Biochemist: The target is an endonuclease domain-containing protein from Micrococcus. Target sequence: MRTARAVLERMRVGADSPYETFLRLALVDAGLPEPHLQARPRAEEWDCPEVDLYVAEADVALQYDGESHLTPERQAADARRDAWLLARGCPTLRVNRLDHREGYRRVIGLVRDRLEQTDGPGGP
The binder is a 91-residue minibinder. Starting sequence: MNYTPEEIEDILDKMTEKIMERVKNGGLDILKESFEELLDFYFESGKSEYAMLYVVWSMLKVFNYFIKNNPSEGLSKEANKILEETVDKMD

Co-folded model of the target and the binder:
Amino acid sequence: MRTARAVLERMRVGADSPYETFLRLALVDAGLPEPHLQARPRAEEWDCPEVDLYVAEADVALQYDGESHLTPERQAADARRDAWLLARGCPTLRVNRLDHREGYRRVIGLVRDRLEQTDGPGGP
Amino acid sequence: MNYTPEEIEDILDKMTEKIMERVKNGGLDILKESFEELLDFYFESGKSEYAMLYVVWSMLKVFNYFIKNNPSEGLSKEANKILEETVDKMD
Repeated sequence: MRTARAVLERMRVGADSPYETFLRLALVDAGLPEPHLQARPRAEEWDCPEVDLYVAEADVALQYDGESHLTPERQAADARRDAWLLARGCPTLRVNRLDHREGYRRVIGLVRDRLEQTDGPGGP
Repeated sequence: MNYTPEEIEDILDKMTEKIMERVKNGGLDILKESFEELLDFYFESGKSEYAMLYVVWSMLKVFNYFIKNNPSEGLSKEANKILEETVDKMD
């Protein structure tokens, strides 16, 4: 279990939203690698988009879905970012309030499964 | 009894809203009292991990709001000391 002081220090780094911190801590508490905040998964490419969180060991992006995605422009931009990353082998996992309520177990499971595929002895 | 994560969020968000109004121009004494109010909630909530996370975030949000509205290196250092001392009491 983390100390409150350790939580404070981690929140100072990403203090714009508690949900990014909660997701980071949930992943780490489940034994998963700490994600990078506001990361560019392919930083060597000048046009690489920024994602909310990136789990480098699993090569997966995590994006929080806000409640309102009513604008077509926002939806199109999200889709273009997701497609850009997917074309390079980096899927985007969208995280929502239901995930938050359920302790992020869906997200944890998917990240863990992807890690096991990259580290496992077998492939298809 | 144990609060759900949603109940913790709702209670703390409402507390924090009232606290923000008080600390805007309230000085270090009000800030300290406000942190202690949030700490008291943590102890009343049964000290769950989720409550700890949300309380710490709420304190940090109040701290950042105070600093924004009272820009002073001296006040920032004292406010940070109070924040850290209060958070240490949770452990």
All the structures and binding outcomes we discuss are computed predictions, not measurements. The first design combines Trp57Ile, on the binder's helix 3, with Asp88Tyr, on its helix 4. How does it compare with the starting sequence?

Structural biologist: It is predicted to bind worse, so the starting sequence remains the parent. There, the binder's Trp57 packs on the target's Met11 and Pro18, and Asp88 forms a salt bridge with the target's Arg5. The model doesn't place either new side chain reliably, so the contacts can't explain the result. Tyrosine does lack the negative charge that pairs with Arg5, which may contribute.

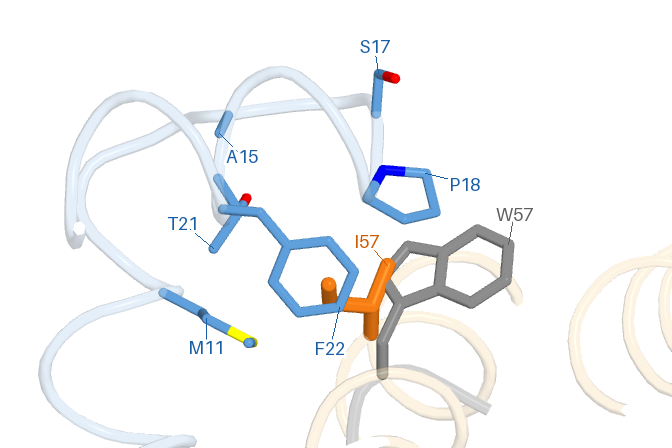
Trp57Ile in close-up, with the old side chain in gray, the new one in orange and target residues including Met11, Pro18 and Phe22 in blue. Each close-up shows one of several predicted models, with close polar atoms joined by dashes; the text follows the consensus of the predictions, so the two can differ.

Biochemist: Next is Pro5Glu + Leu53Ile, on helices 1 and 3 of the binder.

Structural biologist: This pair is predicted to improve binding by a wide margin, and both substitutions enter the parent sequence. Pro5 had no steady contact with the target, whereas Glu5 hydrogen-bonds to the target's His100. At position 53, leucine packed on Val7 and Phe22; isoleucine packs on Thr21, Phe22 and Leu25. The binder's Glu49 also gains a salt bridge with the target's Arg2, while its Glu6 loses one with Arg101. A new polar contact beside a retained greasy one plausibly helps, but the two substitutions can't be credited separately.

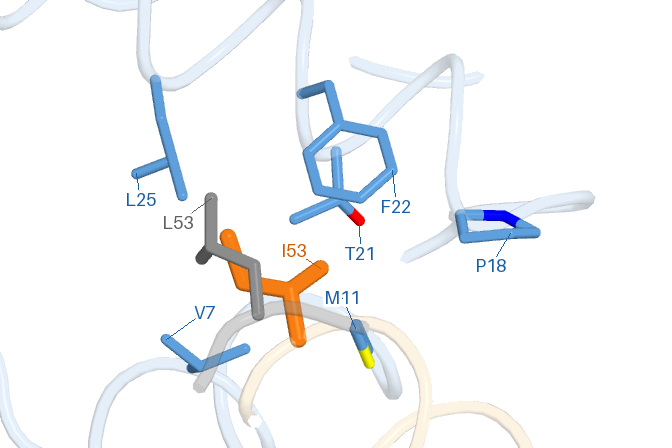
Leu53Ile in close-up, with target residues including Val7, Thr21, Phe22 and Leu25.

Biochemist: Now Glu49Gln + Val56Leu, both on helix 3.

Structural biologist: The modelled interaction gets much weaker, and the parent sequence stands. Glu49 held a salt bridge with the target's Arg2; Gln49 only grazes Phe22. Leu56 keeps Val56's packing on Ala4, Val7 and Met11 but loses Leu8. Glutamine carries no charge to pair with Arg2, a likely part of the cost, though the design doesn't separate the two changes.

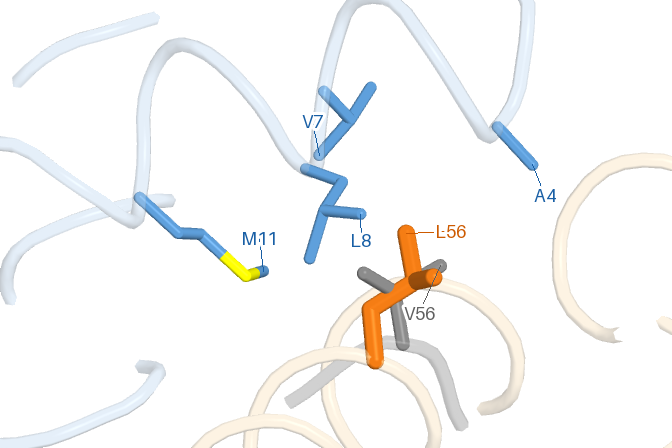
Val56Leu in close-up, with the target's Ala4, Val7, Leu8 and Met11.

Biochemist: What about Glu9Trp on helix 1, together with Met52Leu on helix 3?

Structural biologist: Binding is predicted to be worse, so neither is kept. Glu9 hydrogen-bonds to the target's Tyr19 and pairs with Arg97, despite sitting near the like-charged Glu67. Trp9 packs on Pro18 instead. Leu52 packs on Ala4 and Val7 just as Met52 did, so the lost charge at position 9 is the likelier problem. Tyr50 on the binder also loses contacts with Tyr19 and His100.

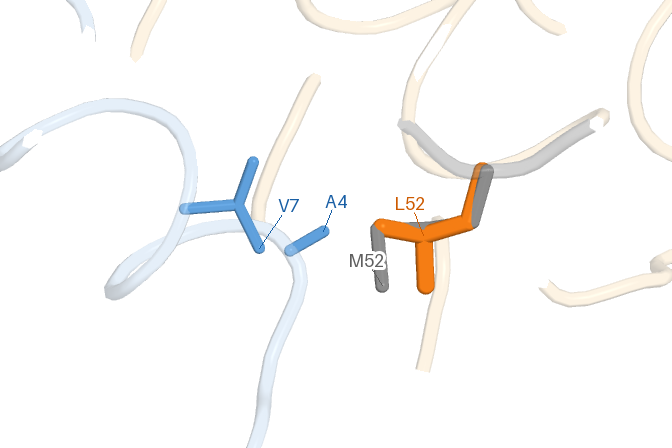
Met52Leu in close-up, with the target's Ala4 and Val7.

Biochemist: The next design trims side chains: Val56Ala on helix 3 and Leu83Ile on helix 4.

Structural biologist: Predicted binding is about the same, and the parent sequence is retained. Val56 touches the target's Ala4, Val7, Leu8 and Met11, but Ala56 reaches only Met11. Ile83 still packs on Leu8, as Leu83 did. The binder's Glu84 loses its salt bridge with Arg12. The contacts don't explain why so much loss costs so little.

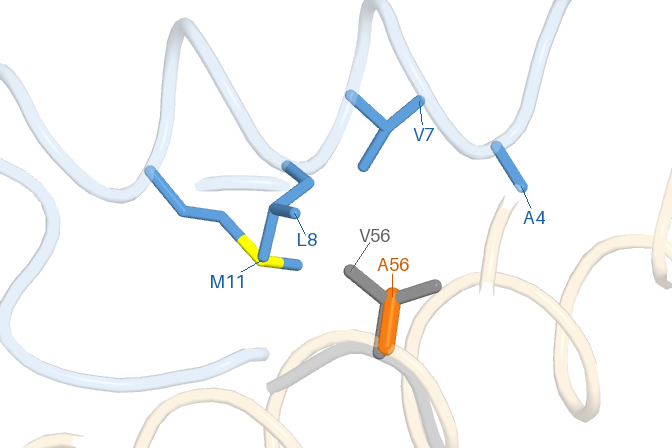
Val56Ala in close-up, with the target's Ala4, Val7, Leu8 and Met11.

Biochemist: Then Trp57Val + Leu60Val, two positions on helix 3.

Structural biologist: This one is predicted to bind far worse, leaving the parent unchanged. Trp57 packs on the target's Met11, Ser17 and Pro18; Val57 touches Met11, Pro18 and Thr21. Leu60 packs on Leu8, Met11 and Arg12, but Val60 keeps only Met11. Valine is smaller than either original residue, so lost greasy surface is a reasonable explanation, shared between the two sites.

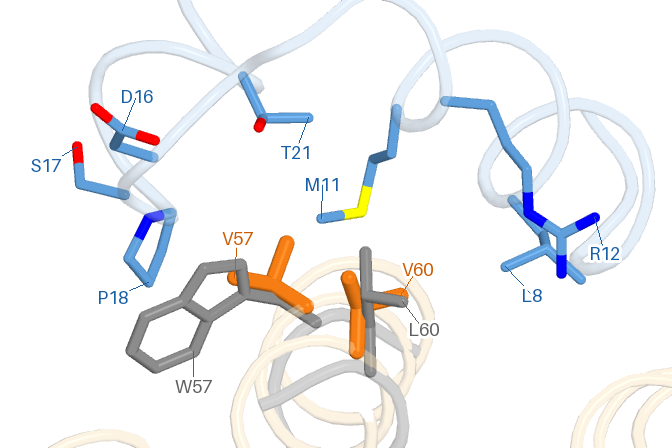
Trp57Val and Leu60Val in close-up, with target residues including Leu8, Met11, Arg12 and Pro18.

Biochemist: How does Glu5Ser + Leu60Tyr fare?

Structural biologist: The pair is predicted to impair binding, and it is dropped. Ser5 has no steady contact, so the hydrogen bond from Glu5 to the target's His100 disappears. Tyr60 still packs on Leu8, Met11 and Arg12, as Leu60 does. The loss at position 5 is therefore the visible one, although tyrosine's bulk and polarity may also suit this greasy site less well.

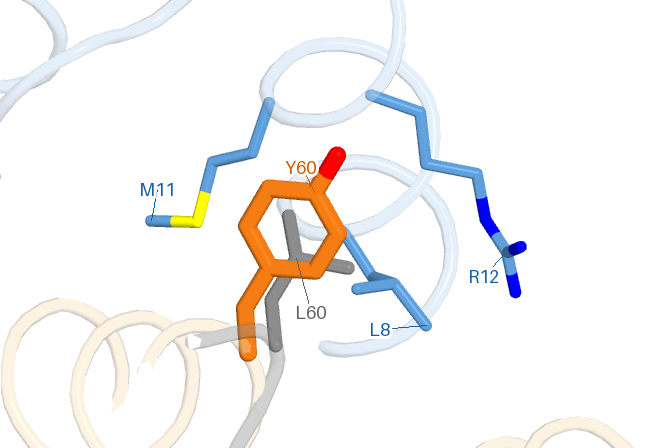
Leu60Tyr in close-up, with the target's Leu8, Met11 and Arg12.

Biochemist: And Leu60Ile on helix 3 with Val87Leu on helix 4? Both are conservative swaps.

Structural biologist: Even so, the modelled interaction becomes much weaker, and the parent sequence carries on. Ile60 packs on the target's Leu8 and Met11 but loses Arg12. Leu87 keeps Val87's contacts with Ala4 and Leu8 but loses Arg5. The binder's Asp91 also gives up a hydrogen bond to the backbone of Arg5. These losses are modest beside the size of the drop; side-chain shape may matter here, but the contacts don't settle it.

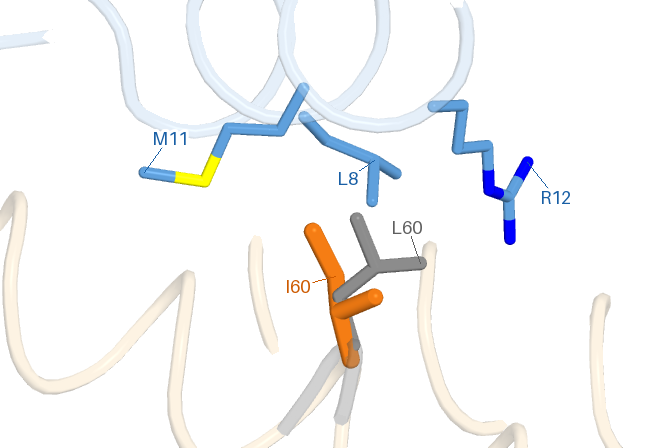
Leu60Ile in close-up, with the target's Leu8, Met11 and Arg12.

Biochemist: Now Met52Phe on helix 3, plus Asp91Gln at the binder's C-terminal end.

Structural biologist: A large predicted loss of binding; the parent stays. Phe52 packs on the target's Ala4 and Val7, like Met52. Asp91 packs on Thr3 and Ala4 and hydrogen-bonds to the backbone of Ala4 and Arg5, while Gln91 only packs on Thr3. Nearby, Val56 and Val87 on the binder lose contacts too. Phenylalanine's bulk may disturb its neighbours, but the lost hydrogen bonds at position 91 could matter as much.

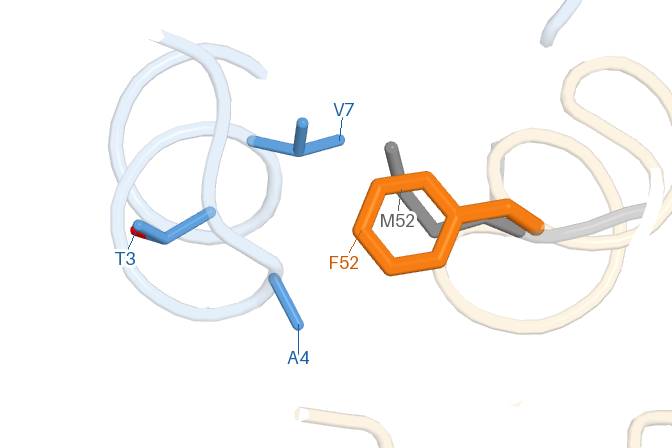
Met52Phe in close-up, with the target's Thr3, Ala4 and Val7.

Biochemist: Position 91 changes again in Ile53Thr + Asp91Tyr.

Structural biologist: This design is also predicted to bind far worse and is not carried forward. Ile53 packs on the target's Thr21, Phe22 and Leu25; Thr53 keeps only Phe22. Tyr91 has no steady contact, so Asp91's packing and hydrogen bonds are all gone. Threonine is more polar than isoleucine, a poorer match for Phe22 and Leu25, but both sites lose contacts.

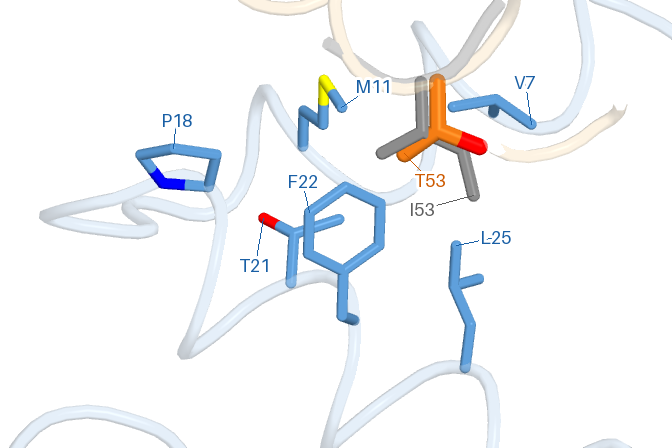
Ile53Thr in close-up, with target residues including Thr21, Phe22 and Leu25.

Biochemist: Two large aromatics next: Val56Trp on helix 3 and Leu83Trp on helix 4.

Structural biologist: Binding is predicted to suffer badly, and the parent sequence is unchanged. Val56 packs on the target's Ala4, Val7, Leu8 and Met11, and Leu83 on Leu8. Neither tryptophan is placed reliably, so there are no new contacts to interpret. Tryptophan is much larger than valine or leucine, and crowding is a plausible cause.

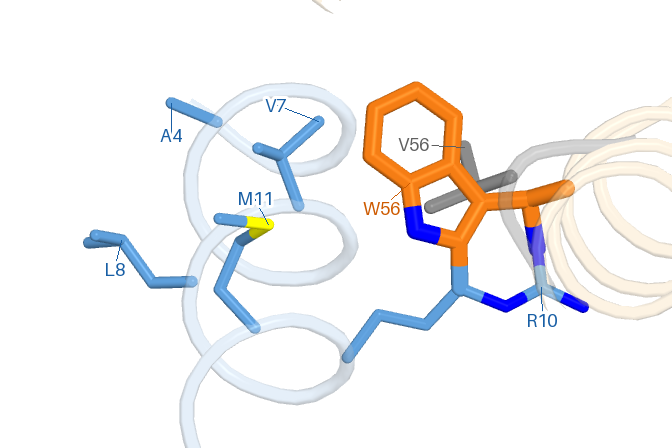
Val56Trp in close-up, with target residues including Ala4, Val7, Leu8 and Met11.

Biochemist: What happens with Leu60Asp + Val87Tyr?

Structural biologist: The modelled interaction weakens greatly, so both are set aside. Asp60 makes only faint contact around the target's Leu8, Met11 and Arg12, where Leu60 packs firmly. Tyr87 keeps Leu8 but loses Ala4 and Arg5. The binder's Glu84 also loses its salt bridge with Arg12. A charged side chain is a poor match for Leu8 and Met11, which probably accounts for part of the loss.

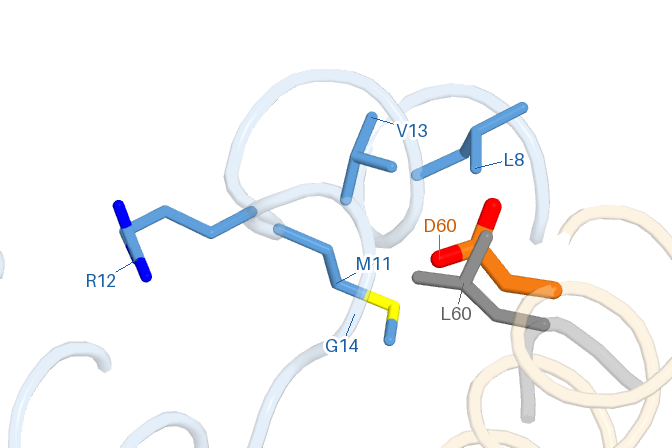
Leu60Asp in close-up, with target residues including Leu8, Met11 and Arg12.

Biochemist: Next, Tyr50Phe on helix 3 and Met90Leu on helix 4.

Structural biologist: This pair is predicted to bind better, and both substitutions join the parent sequence. Tyr50 hydrogen-bonds to the target's Tyr19 and packs on Phe22 and His100. Phe50 gives up the hydrogen bond but packs on all three. Leu90 packs on Ala4, as Met90 did. A purely greasy ring may suit this aromatic patch better, though the gain belongs to the pair.

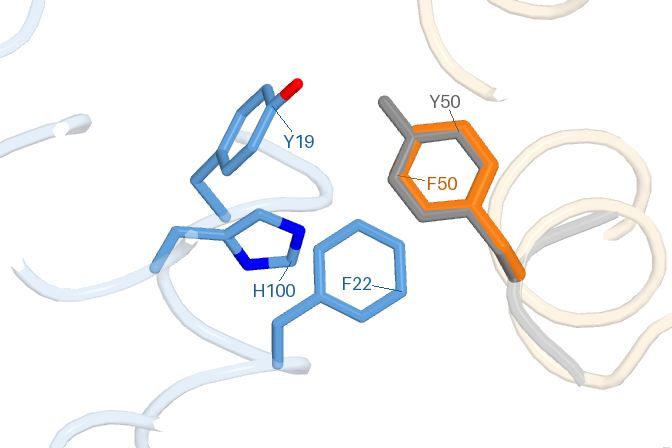
Tyr50Phe in close-up, with the target's Tyr19, Phe22 and His100.

Biochemist: Against that new parent, consider Asp10Ala on helix 1 with Glu84Leu on helix 4.

Structural biologist: There is no real predicted change, so the parent is kept. Position 10 has no steady target contact before or after. Glu84 packs on the target's Arg5 and forms salt bridges with Arg5 and Arg12; Leu84 retains only the packing. That remaining contact may offset some of the lost charge pairing.

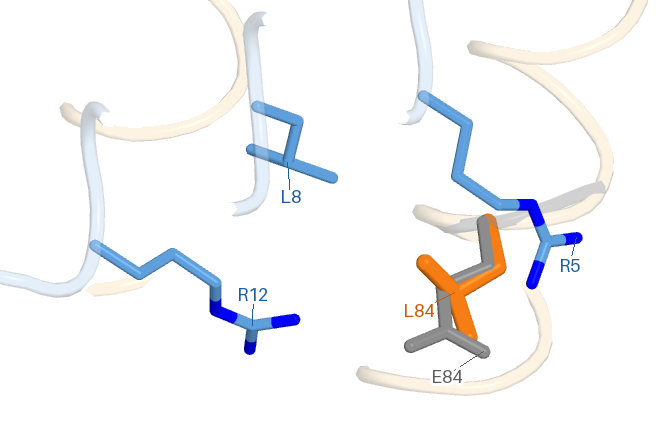
Glu84Leu in close-up, with the target's Arg5, Leu8 and Arg12.

Biochemist: Glu6Asp + Asn80Asp, on helices 1 and 4?

Structural biologist: Predicted binding again holds roughly level, and the parent doesn't change. Position 6 makes no steady contact with either residue. Asn80 hydrogen-bonds to the target's Arg12, and Asp80 replaces that with a salt bridge. Both side chains can satisfy the arginine, which fits the flat result.

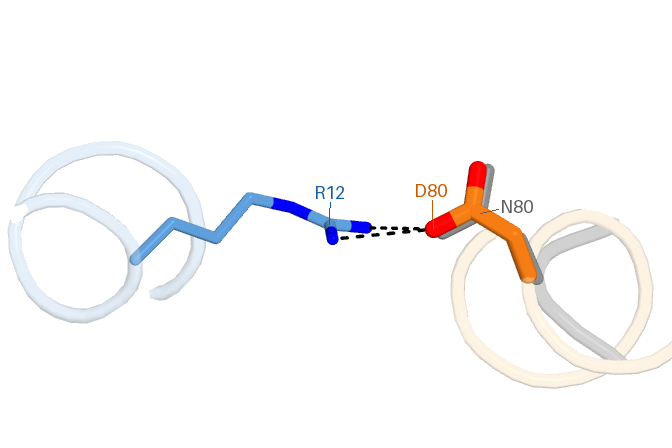
Asn80Asp in close-up, with the target's Arg12.

Biochemist: Glu84Leu returns, this time with Leu60Phe.

Structural biologist: This combination is predicted to bind worse and is not adopted. Phe60 keeps Leu60's packing on the target's Leu8, Met11 and Arg12 and adds Val13. Leu84 again loses the salt bridges with Arg5 and Arg12. Since Glu84Leu made little difference alongside Asp10Ala, suspicion falls on Phe60, perhaps because of its bulk, but its contacts don't show a fault.

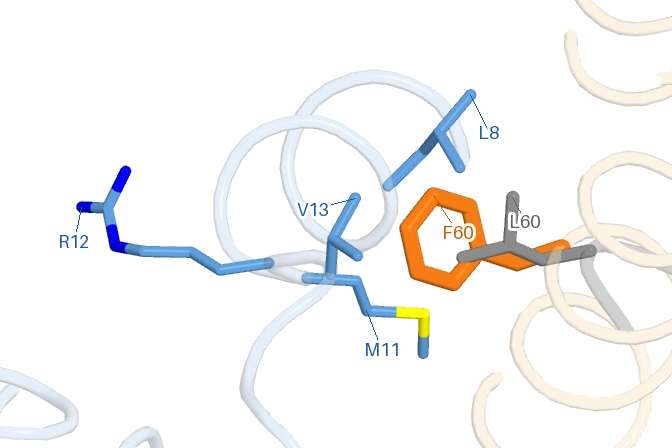
Leu60Phe in close-up, with the target's Leu8, Met11, Arg12 and Val13.

Biochemist: Now Leu60Lys + Leu90Asn.

Structural biologist: Much weaker binding is predicted, and the parent remains in place. Lys60 packs only on the target's Met11, losing Leu8 and Arg12. Asn90 still packs on Ala4. The binder's Asn80 and Glu84 both lose their polar contacts with Arg12. Lysine brings a positive charge close to that arginine, so repulsion may contribute.

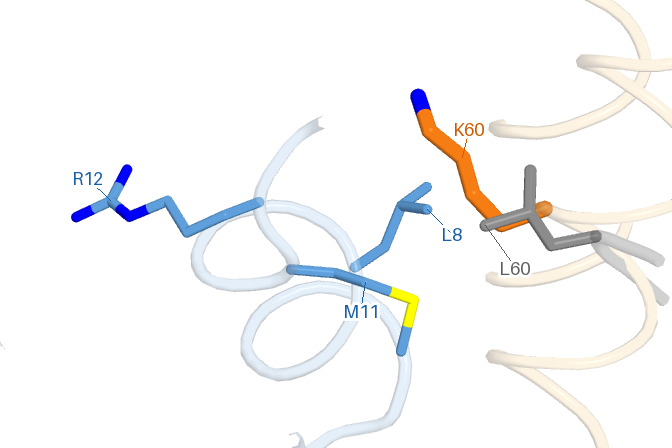
Leu60Lys in close-up, with the target's Leu8, Met11 and Arg12.

Biochemist: And Glu5Ser + Leu60Asn?

Structural biologist: It is predicted to bind far worse, so the parent sequence stands. Ser5 again loses the hydrogen bond to the target's His100. Asn60 packs only on Leu8, without Met11 or Arg12. Asparagine is polar and a poor substitute for leucine against greasy neighbours, which probably adds to the loss at position 5.

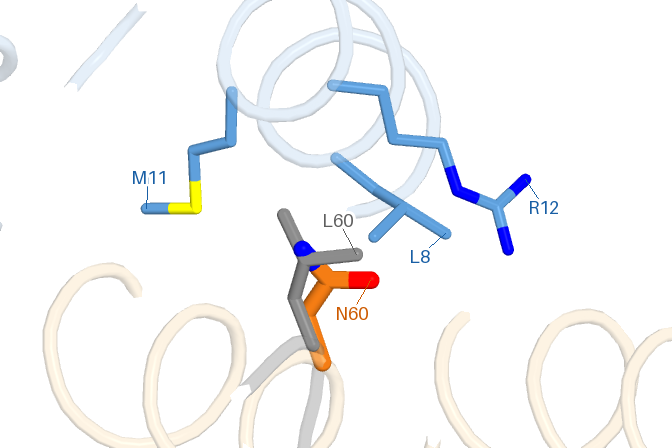
Leu60Asn in close-up, with the target's Leu8, Met11 and Arg12.

Biochemist: Which design comes out best overall, and what does this target want from a binder?

Structural biologist: The best is the parent carrying Pro5Glu, Leu53Ile, Tyr50Phe and Met90Leu, predicted to bind far better than the starting sequence. Final sequence: MNYTEEEIEDILDKMTEKIMERVKNGGLDILKESFEELLDFYFESGKSEFAMIYVVWSMLKVFNYFIKNNPSEGLSKEANKILEETVDKLD

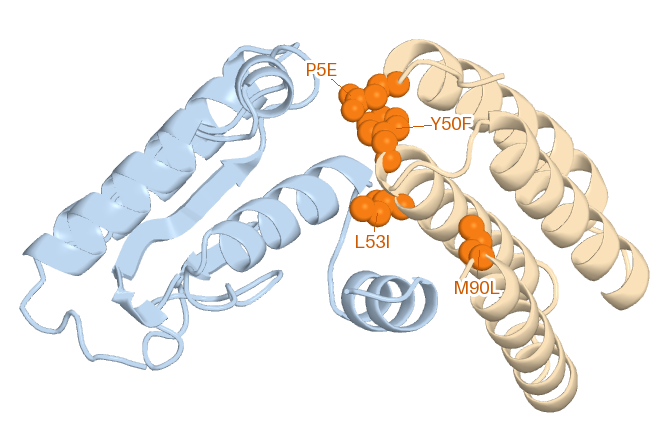
The whole final complex, with the target in pale blue, the binder in pale orange and the side chains that differ from the start as orange spheres.

Structural biologist: The predictions favor a greasy face on the binder's helix 3, edged with acidic residues. Leucine at position 60 is the clearest preference: it packs on the target's Leu8, Met11 and Arg12, and every design that replaces it, whether with a smaller, aromatic, polar or charged residue, is predicted to bind worse. Each carries a second substitution, though, so the cost of position 60 alone is uncertain.

Elsewhere on that helix, isoleucine at 53 and phenylalanine at 50 suit the patch around Thr21, Phe22 and Tyr19, and tryptophan at 57 suits Met11 and Pro18. Position 56 seems to tolerate alanine, but designs with leucine or tryptophan there do badly. Methionine at 52 and valine at 87 are best left alone on present evidence.

For the charged edge, the predictions favor glutamate at 5, facing His100, at 9, facing Tyr19 and Arg97, and at 49, facing Arg2. Aspartate at 91 also looks worth keeping for its hydrogen bonding near Ala4. Position 80 accepts asparagine or aspartate opposite Arg12, and glutamate at 84 appears replaceable by leucine. The things to avoid are polar or charged residues at 60, threonine at 53, and the loss of several acidic contacts at once, remembering that most of these lessons come from paired substitutions.